The target is a putative zinc ribbon domain-containing protein from Flavobacteriaceae, and the sequence used here may be one domain of it. Its site combines a hydrophobic strand, a helix face bearing leucine and methionine, and loops carrying several acidic residues.

Target sequence: MKPLQCQSCGMMFPKEDVGTNRDNSPNEDFCYNCFQNGEFTDHHLTLHNLEIRLLEMAKLHNEISLEEAQQIIRVLPDLKRWRMNHI

Starting minibinder, 70 residues: NAFLSPSARRRLRRRLRRLLRRYQRKLRQYQEEYRNAAASGGSEEELDVLAFYIQWLRFRIKLVEAELAQ

Every structure and every effect on binding described here comes from computation, not from experiment.

The binder engages mainly through its second helix. Its Phe52 and Trp56 both touch target Met11 and Met57, its Phe59 and Leu63 lie along the target strand, and its Lys62 forms a salt bridge with target Asp17. From the first helix, Lys26 and Tyr30 reach target Glu63. Each round applies one or more swaps to the running best, and only improvements are carried forward.

Round 1 is Y30R+F59M+K62L+L63Y. In this variant, predicted recognition of the target is far poorer. The original Tyr30 hydrogen-bonds to target His61, Phe59 nestles against target Met11, Phe13 and Cys31, and Lys62 and Leu63 both meet target Pro14. The variant cannot be placed reliably, so its contacts are unknown and no single swap can be blamed.

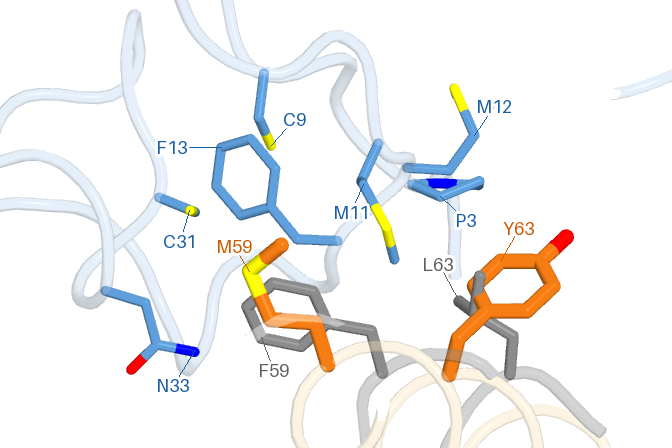
F59M+L63Y near target Pro3, Met11, Met12 and Phe13, with old side chains gray, new ones orange and target residues blue. Each close-up shows one of several predicted models, with close polar atoms joined by dashes; the text counts only contacts that most of the models share.

In round 2, under R22Y+F52E+L63M, predicted affinity goes down sharply, again without a dependable pose. Binder Phe52 normally sits among target Met11, Leu50, Leu54 and Met57. Burying a carboxylate there is plausibly costly, even with target Arg53 nearby, though the other swaps may contribute.

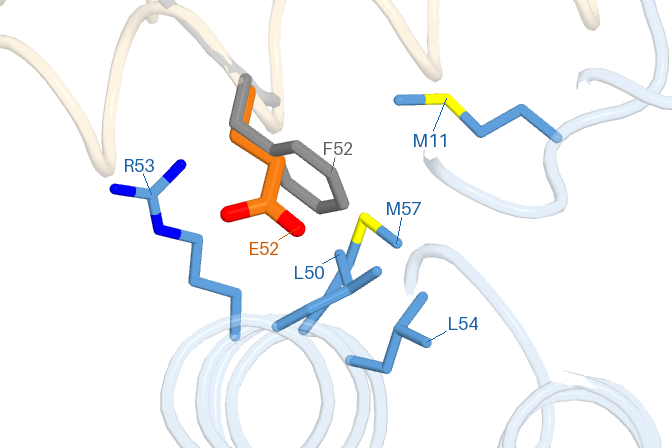
F52E, with the variant laid onto the earlier design's pose, among target Met11, Leu50, Arg53, Leu54 and Met57.

When L63F is modeled in round 3, the complex is stabilized. Leucine touches target Pro3, Met12 and Pro14, while phenylalanine keeps these neighbors and adds target Met1 and Phe13. The broad ring seems to cover this nonpolar surface better, outweighing some packing lost by binder Tyr30 and Lys62. L63F is carried forward.

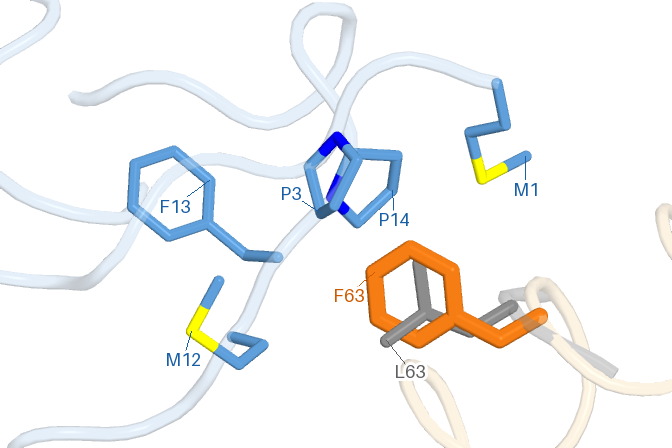
L63F beside target Met1, Pro3, Met12, Phe13 and Pro14.

Round 4 brings E44Y+D48G+Y53I+W56Y, and there is reason to expect stronger binding. Binder Glu44 has no lasting contact, whereas Tyr44 rests on target Asp42 and hydrogen-bonds to it. D48G removes a negative charge near that same aspartate, probably easing repulsion. Binder Ile53 preserves packing against target Met57 and His61, and Tyr56 stays on target Met11 and Met57 while bonding to the backbone of target Glu63. The swaps are kept together, their individual contributions unresolved.

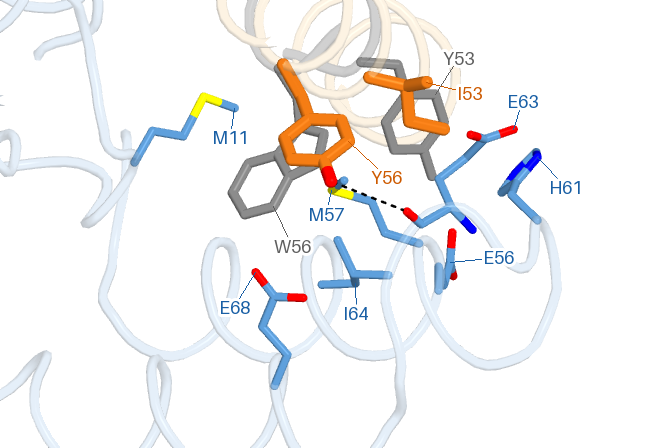
W56Y+Y53I with target Met11, Met57, His61, Glu63 and Ile64.

The round 5 binder, with Y30R+I53R+F63W, is a weaker predicted hit than the running best. Both arginines form salt bridges with target Glu63, but Arg30 gives up the tyrosine's packing and its hydrogen bond to target His61. Binder Trp63 also fails to settle on the surface that phenylalanine covers. The new charge pairs apparently cannot repay these losses.

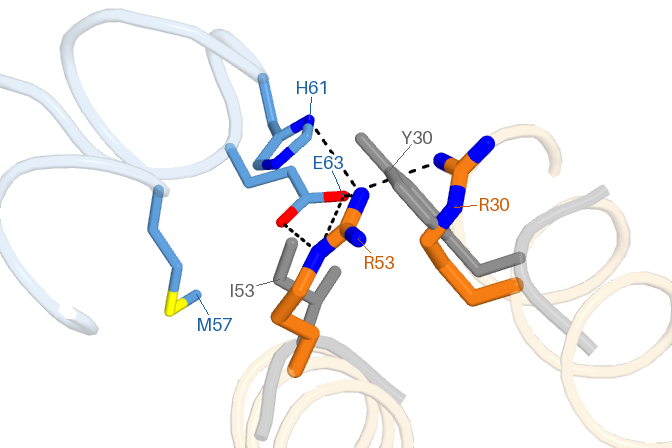
I53R+Y30R near target Met57, His61 and Glu63.

Y44L, in round 6, is likely a setback. Tyrosine lies against target Asp42 and hydrogen-bonds to it, while leucine finds no steady partner. This isolated swap suggests that the tyrosine's reach and hydroxyl suit the acidic loop better than a purely hydrophobic group does.

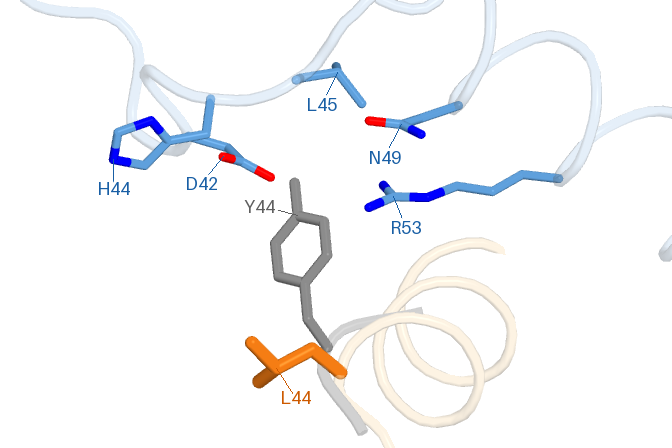
Y44L near target Asp42, His44 and Leu45.

Round 7 is F52M+F59I+K62R, a variant whose modeled recognition is poorer. Binder Met52 keeps most of the phenylalanine's neighbors, and Arg62 preserves the salt bridge to target Asp17. Binder Ile59 holds target Met11 and Phe13 but no longer reaches Pro14, Asp17 or Cys31. That shrunken footprint is a plausible cause, though it is not isolated.

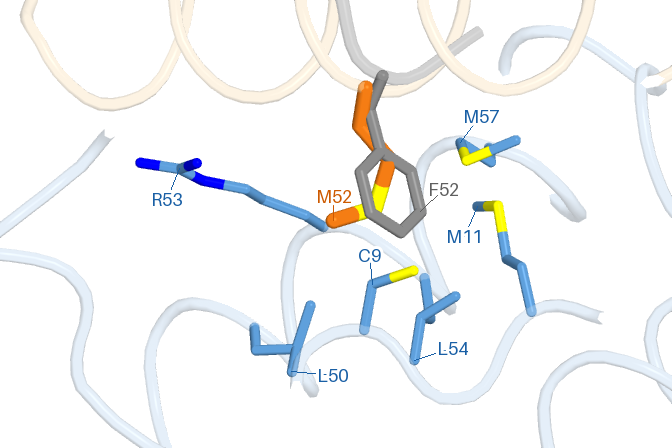
F52M among target Cys9, Met11, Leu50, Leu54 and Met57.

Under Y30N+V49W+F63M, in round 8, computed affinity falls steeply. The swaps remove the rings lying on target His61 and Pro14 and add bulk where valine meets target Arg53 and Glu56. No trustworthy pose emerges, so contacts cannot explain the result.

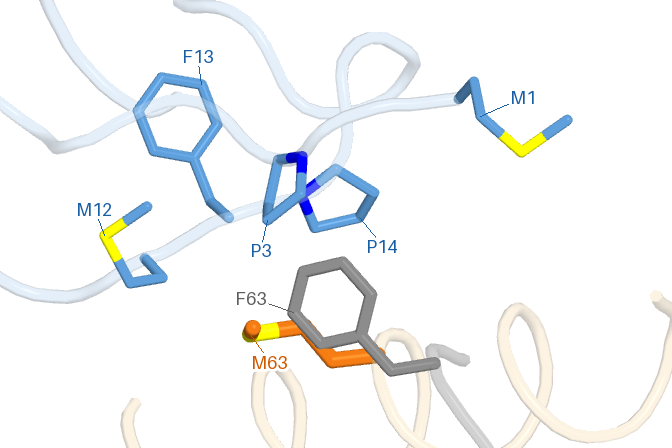
F63M beside target Met1, Pro3, Met12 and Pro14.

When K26H+E46R+V49T is modeled in round 9, the complex is stabilized. Binder His26 replaces the lysine's salt bridge to target Glu63 with a hydrogen bond. Binder Thr49, similar in size to valine, trades packing for a hydrogen bond to target Glu56. Position 46 has no steady contact before or after, although a positive charge there may complement the acidic site from a distance. All three swaps join the running best.

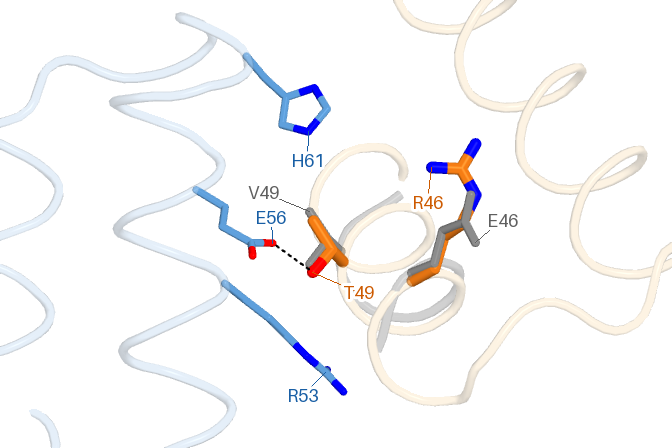
V49T+E46R near target Arg53, Glu56 and His61.

Round 10 tries Y30K+G48Y+F63L, and there is reason to expect much weaker binding. Unlike glycine, Tyr48 engages target Thr41 and Asp42. However, Lys30 only grazes the tyrosine's former partners, Leu63 retains only target Met1, and binder Phe52 loses target Leu50 and Leu54. Gains at the edge seem to come with a less well seated center.

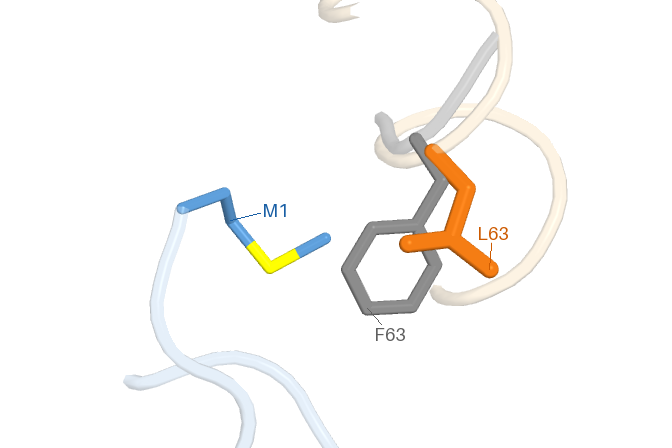
F63L beside target Met1, with the old binder laid onto the new pose.

With G48M+Y56E+K62W, the round 11 binder is predicted to be a far weaker hit than the running best. Its Met48 gains packing against target Arg53, but its Glu56 abandons target Met11 and Met57 and brings a negative charge close to target Glu68. Binder Trp62 reaches target Met1 and Pro3 while forfeiting the salt bridge to Asp17. Lost central packing and poorer electrostatics probably both matter.

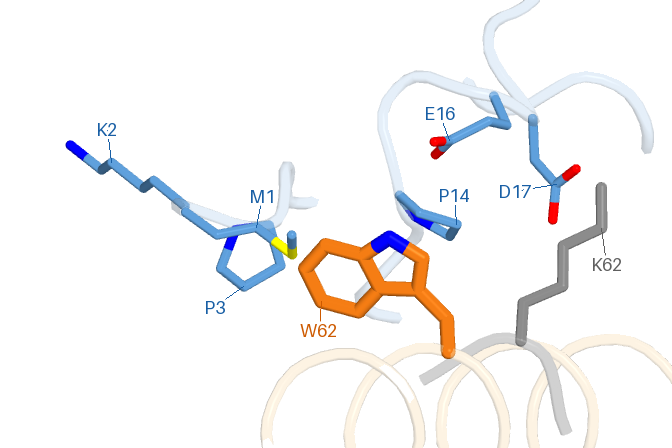
K62W near target Met1, Pro3, Pro14 and Asp17.

F52V+I53T+F59M, in round 12, is likely a major setback. The original side chains together span target Phe13, Met11, Leu54, Met57 and His61. Smaller replacements may leave this surface underfilled, but the variant's placement is too uncertain to tell.

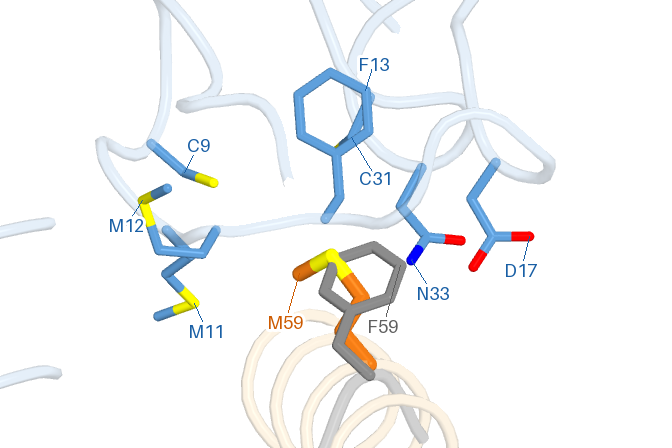
F59M among target Met11, Phe13, Asp17 and Cys31.

In the H26R+Y44R+Q55I+E65K variant of round 13, predicted recognition is poorer. Binder Arg26 turns the hydrogen bond with target Glu63 into a salt bridge, Ile55 keeps target Asn33 but loses Met11, and position 65 remains uninvolved. Binder Arg44 merely brushes target His44 and, despite its charge, does not take over the tyrosine's hold on target Asp42, a loss that echoes round 6.

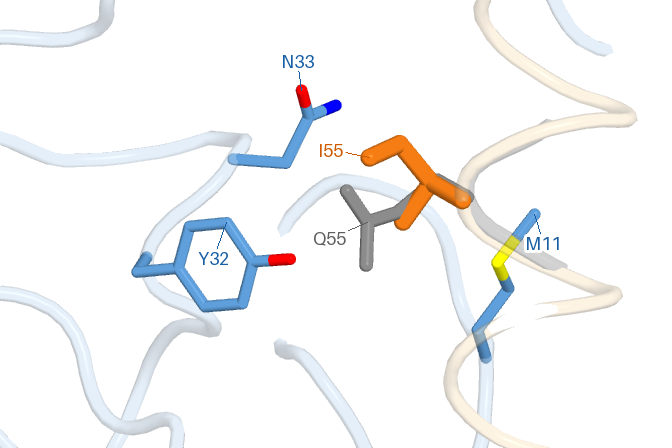
Q55I beside target Met11, Tyr32 and Asn33.

In round 14, under Y30L+Y56L+F63Q, modeled affinity drops greatly. Binder Leu56 retains the tyrosine's nonpolar partners, but Leu30 cannot hydrogen-bond to target His61 and Glu63, and Gln63 leaves the patch around target Met12 and Pro14. Binder Phe52 and Phe59 also shed contacts. The visible damage points more to positions 30 and 63 than to 56.

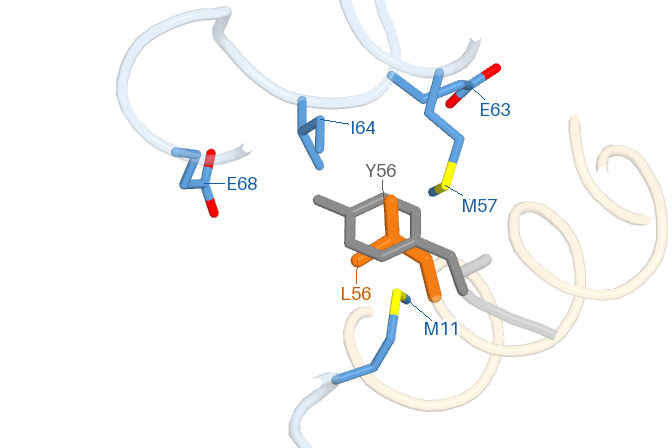
Y56L with target Met11, Met57, Glu63 and Ile64.

When A51N+Q55V+E65R is modeled in round 15, the complex is stabilized. Where alanine has no stable partner, binder Asn51 hydrogen-bonds to target Asn33, a natural pairing because amides both donate and accept. Binder Val55 keeps the glutamine's packing against target Met11 and Asn33 with a less flexible side chain, and position 65 still makes no lasting contact. The new bond may explain the gain, but the credit belongs to the set, which is carried forward.

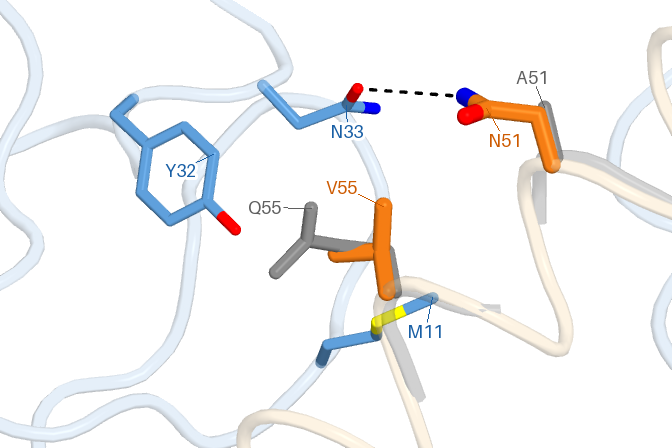
Q55V+A51N beside target Met11, Tyr32 and Asn33.

Round 16 applies Y30H+Y44S+Y56W+K62I, which is expected to make binding far weaker. Binder Trp56 extends its packing to target Glu63 and Ile64, but His30 keeps only part of the tyrosine's hold on target His61 and Glu63. Binder Ser44 loses target Asp42, and Ile62 cannot form the salt bridges that lysine now makes with target Glu16 and Asp17. These scattered polar losses probably add up.

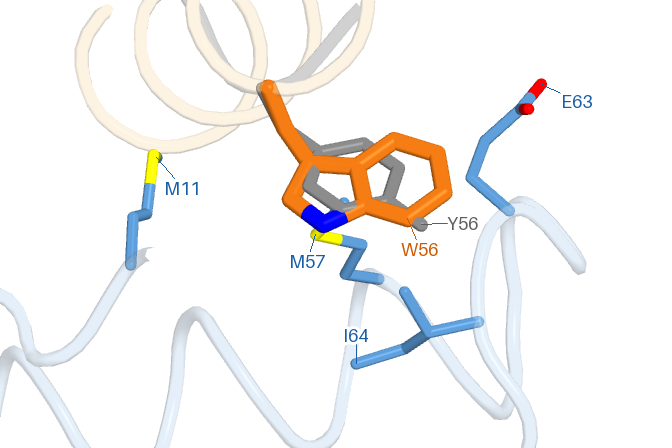
Y56W with target Met11, Met57, Glu63 and Ile64.

The round 17 binder, with Y30F+F59R+F63L, is computed to be a much weaker hit than the running best. Its Phe30 still lies on target His61 and Glu63 but lacks the hydroxyl to bond with them. Its Arg59 loses target Met11, Asp17 and Tyr32, and its Leu63 holds none of the phenylalanine's contacts. Uncovering the hydrophobic strand is a likely part of the cost.

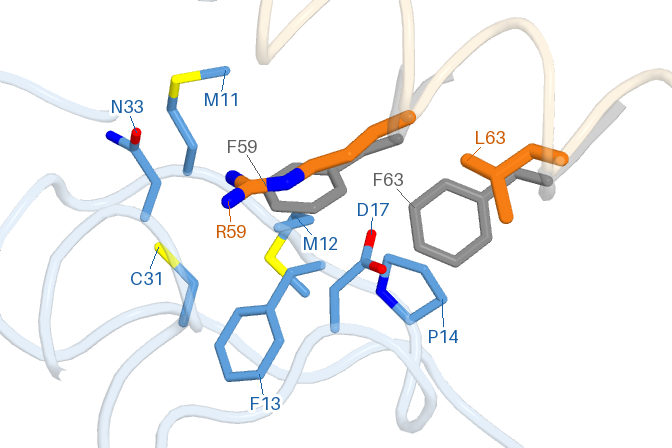
F59R+F63L near target Met11, Met12, Phe13 and Pro14.

Y56F, in round 18, is likely a wash. The ring stays on target Met11 and Met57 and adds Glu63 and Ile64, while binder Arg60 pairs with target Glu68. These extra contacts bring no clear gain, and the hydroxyl appears dispensable. The running best keeps Tyr56.

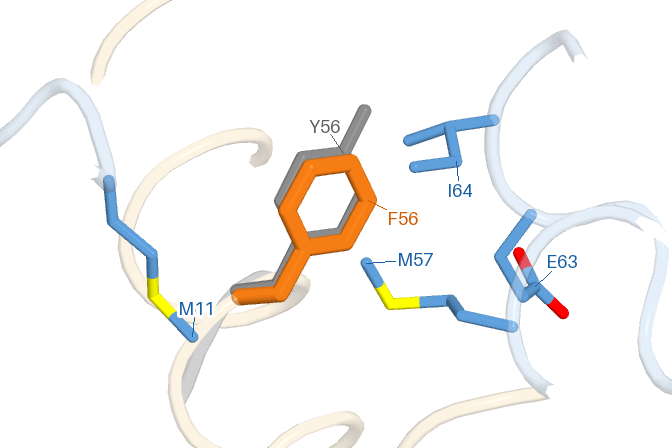
Y56F among target Met11, Met57, Glu63 and Ile64.

In the F59I+K62L+A66L variant of round 19, predicted recognition is poorer. Binder Leu66 reaches beyond the alanine's partner, target Met1, to Pro14 and Glu16. Yet Ile59 touches only target Phe13, and Leu62 gives up the lysine's salt bridges. Packing at the helix end apparently does not compensate.

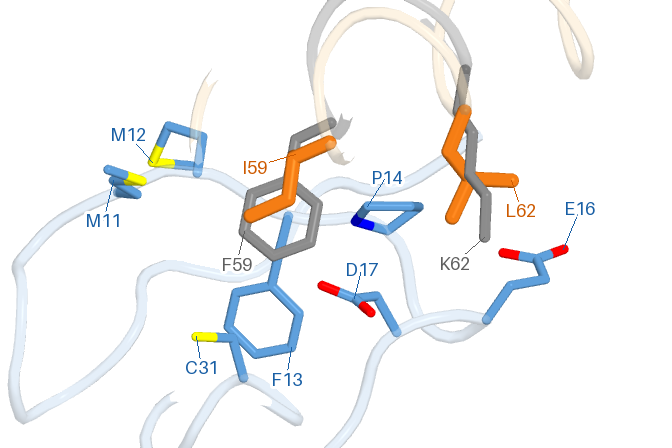
F59I+K62L near target Phe13, Pro14, Glu16 and Asp17.

The overall best is the round 15 design, carrying K26H+E44Y+E46R+D48G+V49T+A51N+Y53I+Q55V+W56Y+L63F+E65R. It is predicted to bind far better than the start, with a confidently modeled interface.

Final sequence: NAFLSPSARRRLRRRLRRLLRRYQRHLRQYQEEYRNAAASGGSYERLGTLNFIIVYLRFRIKFVRAELAQ

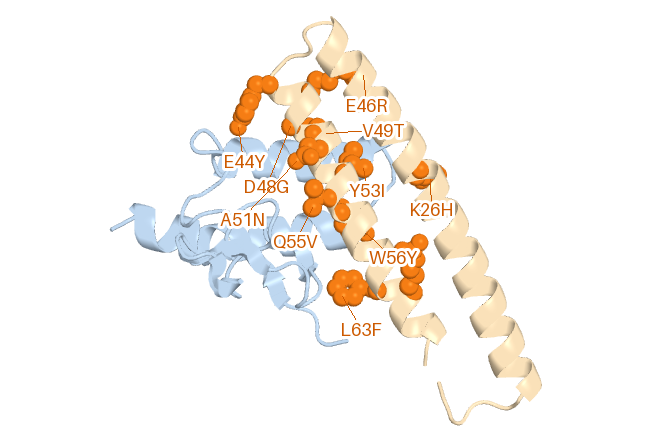
The whole final complex, with the target pale blue, the binder pale orange and side chains that differ from the start as orange spheres.

Against this target, the predictions favor a row of aromatic rings along the binder's second helix. Phe52 fits against target Leu50, Leu54 and Met57, tyrosine or phenylalanine at 56 spans target Met11 and Met57, and Phe59 and Phe63 cover the target strand and Pro14. Single swaps support the choices at 56 and 63, while the case for 52 and 59 rests on combined swaps.

Around that core, they favor well-placed polar partners: binder Tyr44 for target Asp42, Tyr30 for target His61 and Glu63, and a positive side chain at 62 for target Glu16 and Asp17. The binder's hydrogen-bonding His26, Thr49 and Asn51 and its compact Gly48, Ile53 and Val55 belong to favorable sets, without individual proof.

The predictions argue against placing acidic groups beside the target's carboxylates, putting charged or smaller side chains into the aromatic row, and trading the polar anchors for hydrophobic bulk.